User: The target is a DUF306 domain-containing protein from Rhodobacterales: MRLVLAVMALSVLGYCKDESVTGHGGADPVWHLQSIDGAAFAAEATLTFPAEGKLAGAAPCNGYSGRQTAPYPWFSAENVAATKRACPELAAEALYFAALGEMTLVEVLGDVLILSNDAGREMVFQGGDGAE

The starting nanobody is: EVQLVESGGGLVQAGGSLRLSCAASGFDVKFSRMGWYRQAPGKQRVVVASINLLGSTDYSNSVKGRFTISRDNAKNTVYLQMNSLKPEDTAVYYCAKLRNFRHGPRPEEVIYWGQGTQVTVSS

The predicted pose of the binder on its target:
């Protein structure tokens, strides 16, 4: 038993590692949305990866949380739950959540995070709390 | 709405220089992978140069060492400096915004095209 566990531990050192975007430079920044489908996003939205398997942030009107368990460079925003505040940016918020739910790929390039999918949709985020 | 407006084309003698400009609106060139393409008469449109979000550049072999792509984020403008021009550089030049994702299924896909500007290089 112990010898099998030791072999499995050595064999799965990469397996125990966080394989998601959180383990590939995604976890530390607050990601501030810049554009959807190449067009500047007129409201404010953030995306974070606060722990393995989790995503969270501030949409234009509401805070939200959900699951992100796909291994890098795959992406999935699952079981997203948001608070229920109304504000003038609800239309922008609906666009944000609709786009976020369609994304299947993620790439972290320094202080830029890009979500995309096979349909040609994309969302570009800039990292850092000081990025306005 | 997204727009890309090219300028700076014209007629130039072989060995001369031109600078093309691409004024962008509706998005920030700072966060965009941008490119210059050209289409000679009867030929397909082909990439000439590109610049990514990190400022890394790439050039076709036919223009390496003669052309330089750059951007001015404050003016939201992309440039193509064309030196040592040859008659074979004669084409309509197009500014393009490309897909940013490098590992996706269509990393070279153009999302938005400009209207184009004619460059004619005489011998």
């Amino acid at each position: 038993m112990r010898l099998v566990l030791a072999v499995m531990a050595l064999s799965v050192l990469g397996y125990c590692k966080d394989e998601s975007v959180t383990g590939h430079g995604g976890a530390d920044p607050v990601w501030h949305l810049q554009s959807i489908d190449g067009a500047a996003f007129a409201a404010e939205a953030t995306l974070t990866f606060p722990a393995e398997g989790k995503l969270a942030g501030a949409a234009p009107c509401n805070g939200y949380s959900g699951r992100q368990t796909a291994p890098y460079p795959w992406f999935s925003a699952e079981n997203v739950a948001a608070t229920k505040r109304a504000c003038p940016e609800l239309a922008a918020e609906a666009l944000y959540f609709a786009a976020l739910g369609e994304m299947t790929l993620v790439e972290v390039l320094g202080d830029v995070l890009i979500l995309s999918n096979d349909a040609g949709r994309e969302m570009v985020f800039q990292g850092g709390d000081g990025a306005e | 709405e997204v727009q890309l407006v090219e300028s700076g084309g014209g007629l130039v003698q072989a060995g001369g220089s031109l600078r093309l400009s691409c004024a962008a609106s509706g998005f920030d060139v700072k966060f965009s992978r941008m490119g210059w393409y050209r289409q000679a008469p009867g030929k397909q449109r082909v990439v000439v140069a590109s610049i990514n979000l990190l400022g890394s550049t790439d050039y076709s072999n036919s223009v390496k060492g003669r052309f330089t792509i750059s951007r001015d984020n404050a003016k939201n403008t992309v440039y193509l400096q064309m030196n040592s021009l040859k008659p074979e550089d004669t084409a309509v030049y197009y500014c393009a915004k490309l897909r940013n994702f490098r590992h996706g299924p269509r990393p070279e896909e153009v999302i938005y095209w400009g209207q184009g500007t004619q460059v004619t290089v005489s011998s």

Where do they meet?

Expert: The site spans target strand residues, including Q34, S35, L105 to E107, L109, V112, I114, E122 and V124, and the loops around G38 and D118. The binder's CDR3 supplies most contacts, helped by CDR1 and CDR2. All structures and binding effects here are computed, not measured. Numbering is sequential along each chain, with no antibody scheme, and each candidate is compared with the incumbent, the best design so far.

User: What does L53F do in the binder?

Expert: L53, in CDR2, rests against target V112. The substitution is predicted to be deleterious. No reliable pose emerges, so it is only an inference that the ring is too bulky here.

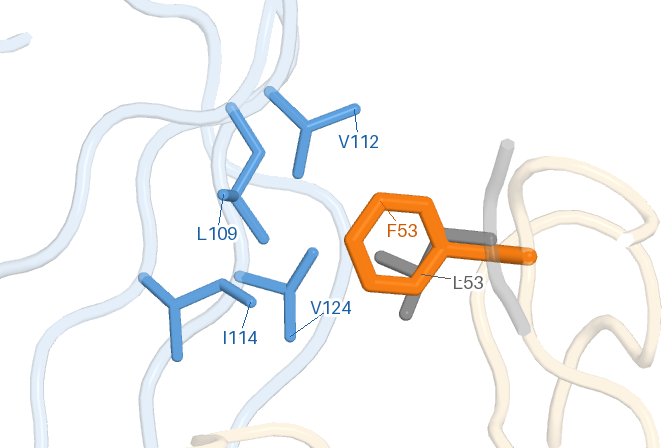
L53F beside target L109, V112, I114 and V124, with the old side chain gray, the new one orange and target residues blue. Each close-up shows one of several predicted models, with close polar atoms joined by dashes; only those that persist from model to model count as bonds in the text.

User: And L54Y next door?

Expert: L54 touches target L109. Tyrosine is predicted to be deleterious too, and its contacts are uncertain. This aliphatic patch may suit leucine better than a large aromatic.

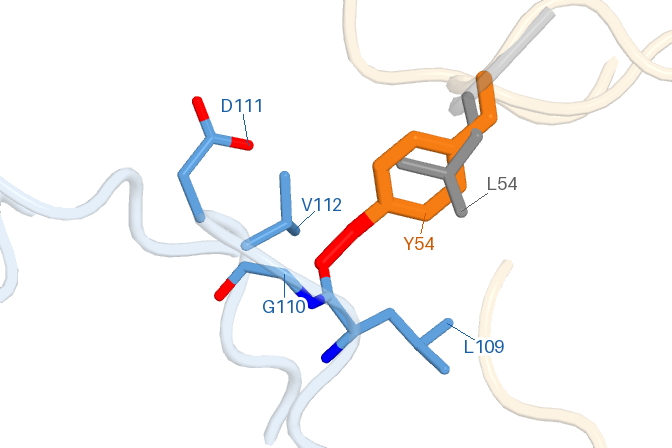
L54Y with target L109, G110, D111 and V112.

User: What about F101P/R102L in CDR3?

Expert: F101 lies across target L105, V106, E107, I114 and S116, while R102 makes a salt bridge and a backbone hydrogen bond to target E107. The pair is predicted to be deleterious, with no dependable pose. Proline could distort the loop, but this candidate cannot separate the two effects.

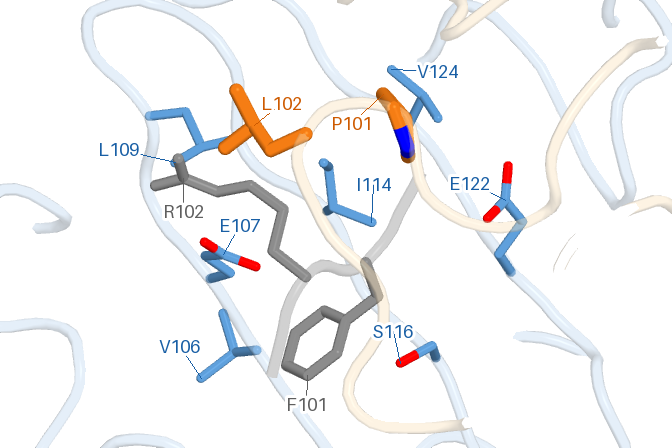
F101P/R102L near target V106, E107, L109, I114 and S116.

User: How does F31H/L53M/R106W fare?

Expert: F31, in CDR1, contacts target Q34 and Q126, L53 meets target V112, and R106, in CDR3, grazes target D118 to G120. The predicted effect is deleterious. The binder's placement is uncertain, so contacts offer no explanation.

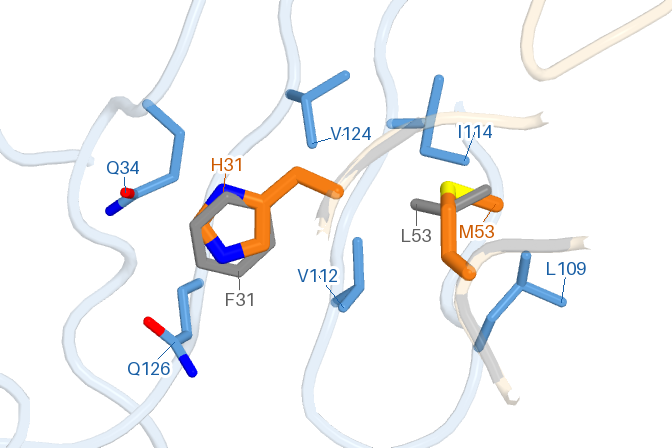
F31H/L53M with target Q34, V112, V124 and Q126.

User: And F31L/F101W/R106L?

Expert: F31 sits by target Q34, F101 covers the patch around target L105 and I114, and R106 skims the target's D118 loop. This candidate is also predicted to be deleterious. Tryptophan might crowd the patch, but without a trustworthy pose or separate substitutions, the cause stays open.

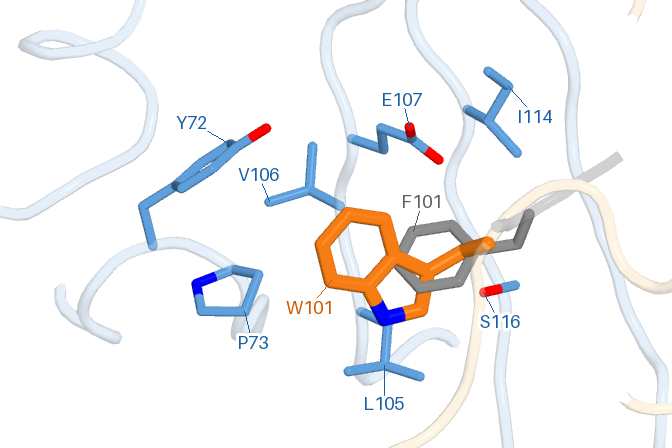
F101W among target P73, L105, E107, I114 and S116.

User: What happens with R99N/F101A/R102H?

Expert: R99, in CDR3, hydrogen-bonds to the backbone of target G120, F101 covers the target's L105 patch, and R102 pairs with target E107. Replacing all three is predicted to be deleterious. No clear pose results; perhaps the shorter side chains give up too much contact together.

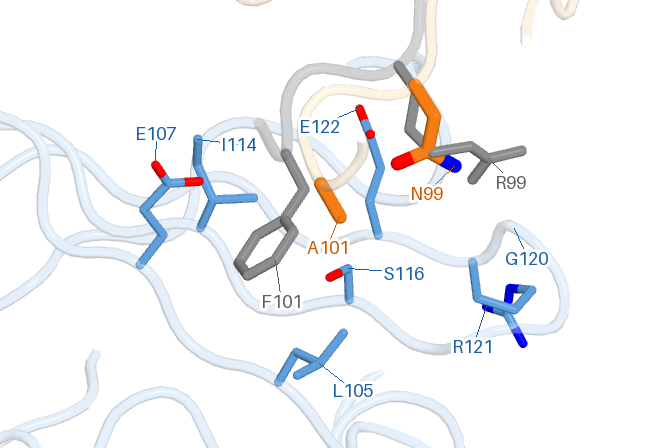
R99N/F101A with target L105, I114, G120 and E122.

User: What of F27N/K30G/N100R?

Expert: In CDR1, F27 brushes target G38 to A40, and K30 just reaches target Q126. N100, in CDR3, nestles against target I114 and E122, hydrogen-bonding to the latter through backbone and side chain. The combination is predicted to be deleterious, so the start remains the incumbent. The pose is unresolved, and losing asparagine's compact polar fit is only a possible cause.

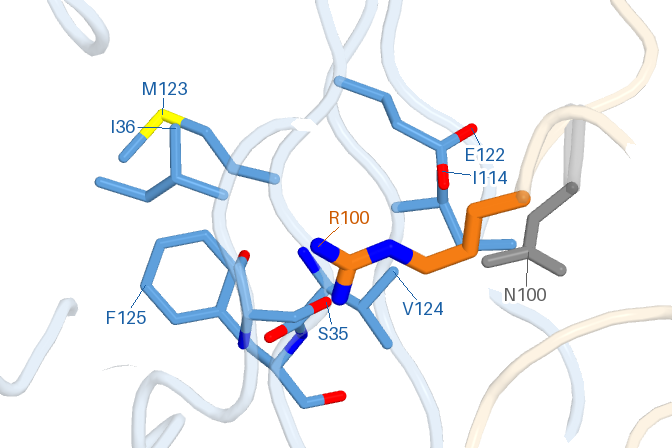
N100R near target I114, E122 and V124.

User: What does R102L do alone?

Expert: R102 holds target E107 by a salt bridge and a backbone hydrogen bond. Leucine is predicted to be beneficial, and this candidate becomes the incumbent. L102 keeps the backbone bond and leans on target L109, suggesting that hydrophobic contact is worth more here than the charge pair. It also points to proline as the liability in F101P/R102L.

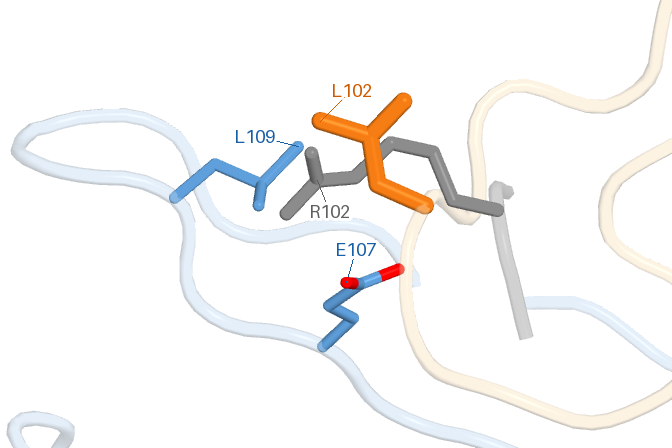
R102L with target E107 and L109.

User: On that background, what about F27Q/F31T/F101R?

Expert: In the incumbent, F27 touches target G38, F31 meets target Q34 and S35, and F101 still covers the target's L105 patch. The set is predicted to be beneficial and is carried forward. Q27 keeps its contact and hydrogen-bonds to the backbone of target D37. T31 touches target Q34 and V124 and bonds to S35, R101 bonds to target S116, and binder D28 now meets target A40. The added hydrogen bonds may explain the gain, though no single substitution can take credit.

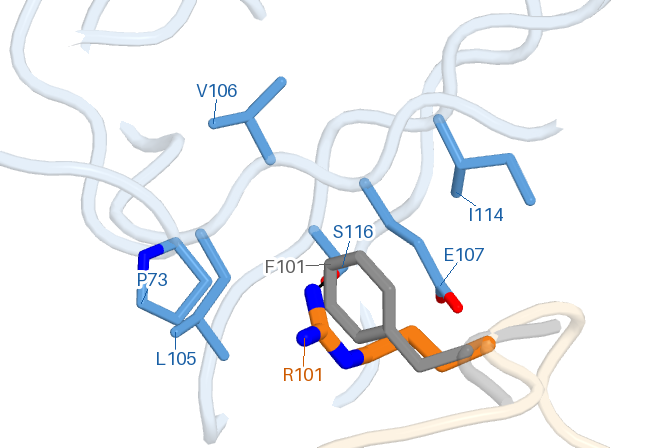
F101R among target L105, V106, E107, I114 and S116.

User: And T31F/S32V?

Expert: T31 contacts target Q34, S35 and V124, while its CDR1 neighbour S32 has no consistent partner. This pair is predicted to be strongly beneficial, giving a new incumbent. The restored F31 lies against target Q34, S35 and A40, and V32 reaches target G38. Binder K97 gains a hydrogen bond to the backbone of target D37, and R101 trades its bond to target S116 for one to the V106 backbone, also touching E107. Binder D28 leaves target A40, and R106 loses a bond to the backbone of target D118. Snugger CDR1 packing may reseat CDR3, but neither substitution is isolated.

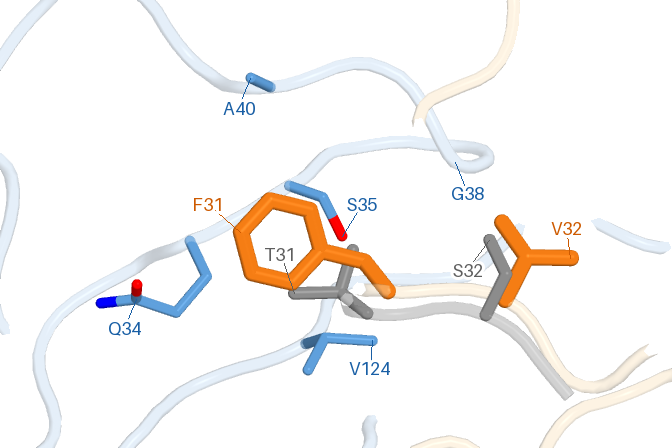
T31F/S32V with target Q34, S35, G38, A40 and V124.

User: How does D28S/N100H/L102F compare?

Expert: D28 shares a backbone hydrogen bond with target G38, N100 engages target I114 and E122, and L102 contacts target E107 and L109. Together the substitutions are predicted to be strongly deleterious. No pose is convincing, though the larger rings may fit poorly against the strands.

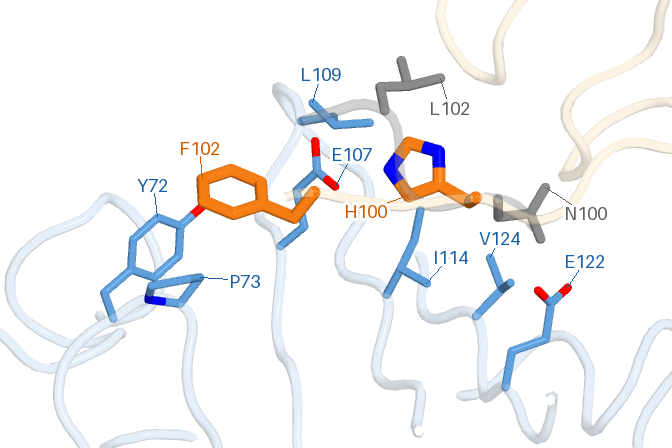
N100H/L102F near target E107, L109, I114 and E122.

User: What about R99S/R101L?

Expert: R99 now hydrogen-bonds to the backbone of target N117 and D118. R101 bonds to that of target V106 and touches L105 and E107. Removing both arginines is predicted to be strongly deleterious. The new contacts are uncertain, but neither replacement offers a long hydrogen-bond donor, which may matter.

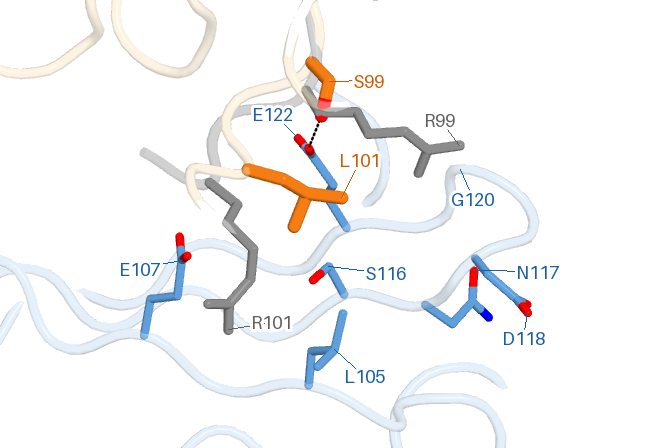
R99S/R101L with target L105, E107, N117 and D118.

User: And F31Y/K97R?

Expert: F31 rests on target Q34, S35 and A40, and K97, at the base of CDR3, bonds to the backbone of target D37. The prediction is strongly deleterious. The binder shifts: Y31 moves to target I114, E122 and V124, hydrogen-bonding to E122, and R97 forms a salt bridge with target D111. Binder R101 loses target V106 and E107, and binder H103 loses its backbone bond to target E107. Even conservative substitutions can apparently favor another placement at CDR3's expense.

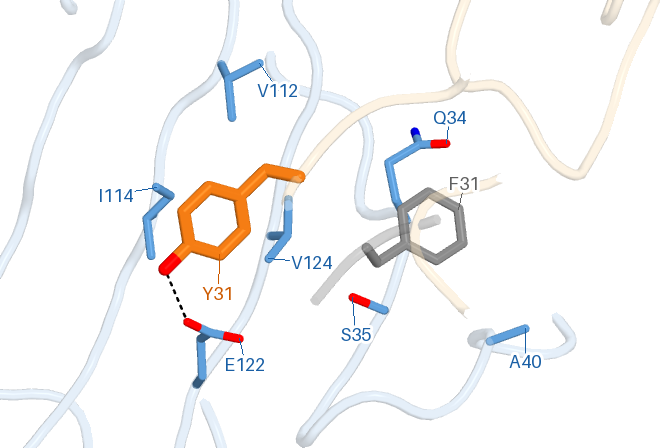
F31Y with target Q34, S35, A40, I114, E122 and V124.

User: What does R99S do by itself?

Expert: R99 reaches the backbone of target N117 and D118. Serine alone is predicted to be strongly deleterious. S99 bonds to target E122 instead, and binder H103 gains contact with target E107, but R101 loses its hold on target V106 and E107. R99 probably braces the loop, and its loss could account for R99S/R101L without implicating leucine.

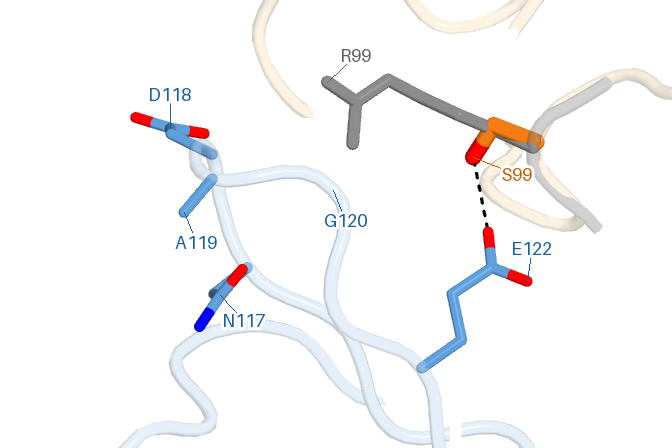
R99S beside target N117, D118, G120 and E122.

User: How about L102G/R106N?

Expert: L102 contacts target E107 and L109, while R106 lies against target D118 in a salt bridge. This candidate is predicted to be strongly deleterious. Neither new residue keeps a stable contact, and binder K97 and R99 lose their bonds to the target backbone. Glycine may remove packing and loosen the loop, though its effect is not isolated.

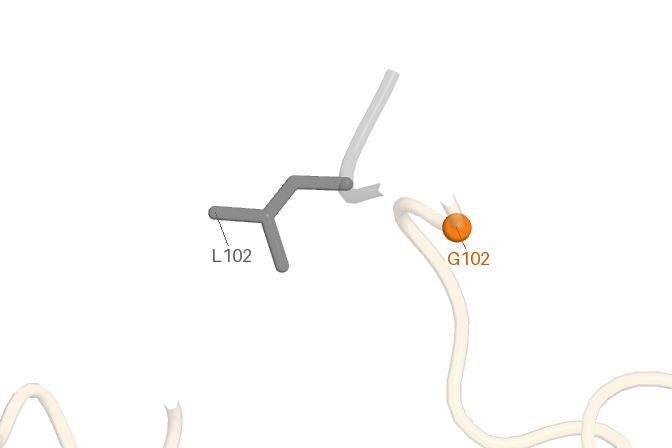
Close-up of L102G in the binder.

User: And F31G/V32T?

Expert: F31 covers target Q34, S35 and A40, and V32 touches target G38. A strongly deleterious effect is predicted, without a reliable pose. Deleting the ring and making its neighbour more polar plausibly erodes CDR1 packing.

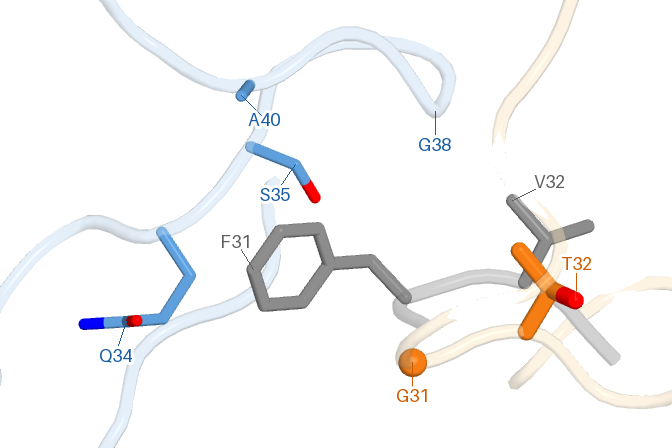
F31G/V32T with target Q34, S35, G38 and A40.

User: What does R106H do?

Expert: R106 forms the salt bridge with target D118. Histidine is predicted to be neutral, and the incumbent stays. H106 only grazes that aspartate, suggesting that the salt bridge contributes little.

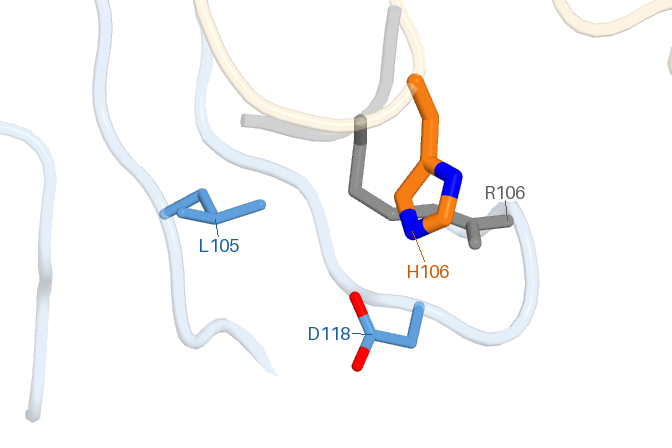
R106H with target L105 and D118.

User: Which design ranks best overall?

Expert: The best carries F27Q/S32V/F101R/R102L: EVQLVESGGGLVQAGGSLRLSCAASGQDVKFVRMGWYRQAPGKQRVVVASINLLGSTDYSNSVKGRFTISRDNAKNTVYLQMNSLKPEDTAVYYCAKLRNRLHGPRPEEVIYWGQGTQVTVSS

It ranks far above the start in predicted binding, and its modelled interface is moderately confident.

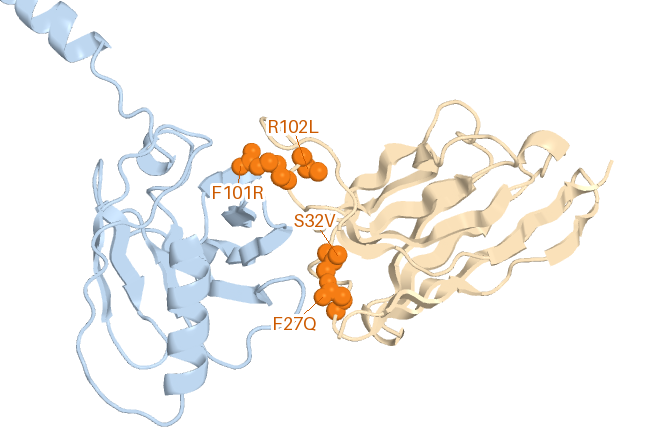
The whole final complex, with the target pale blue, the binder pale orange and side chains that differ from the start as orange spheres.

User: What does this target want from a binder?

Expert: The predictions favor hydrogen bonds to the target's backbone, flanked by close hydrophobic packing. In CDR3, that means a long donor at 99 for target N117 and D118, and leucine at 102 for target L109; single substitutions support both. Grouped substitutions suggest keeping the compact N100 at target E122, R101 at target V106 and K97 at target D37.

In CDR1, the favored combination is polar Q27 by target D37, with nonpolar F31 and V32 over target Q34 to A40. In CDR2, leucines at 53 and 54 suit the patch around target V112.

Binder position 106 tolerates histidine. The predictions argue against aromatics at 53 or 54, serine at 99 and proline at 101, and, less separably, against combinations that put glycine at 31 or 102, enlarge 100, or pair Y31 with R97.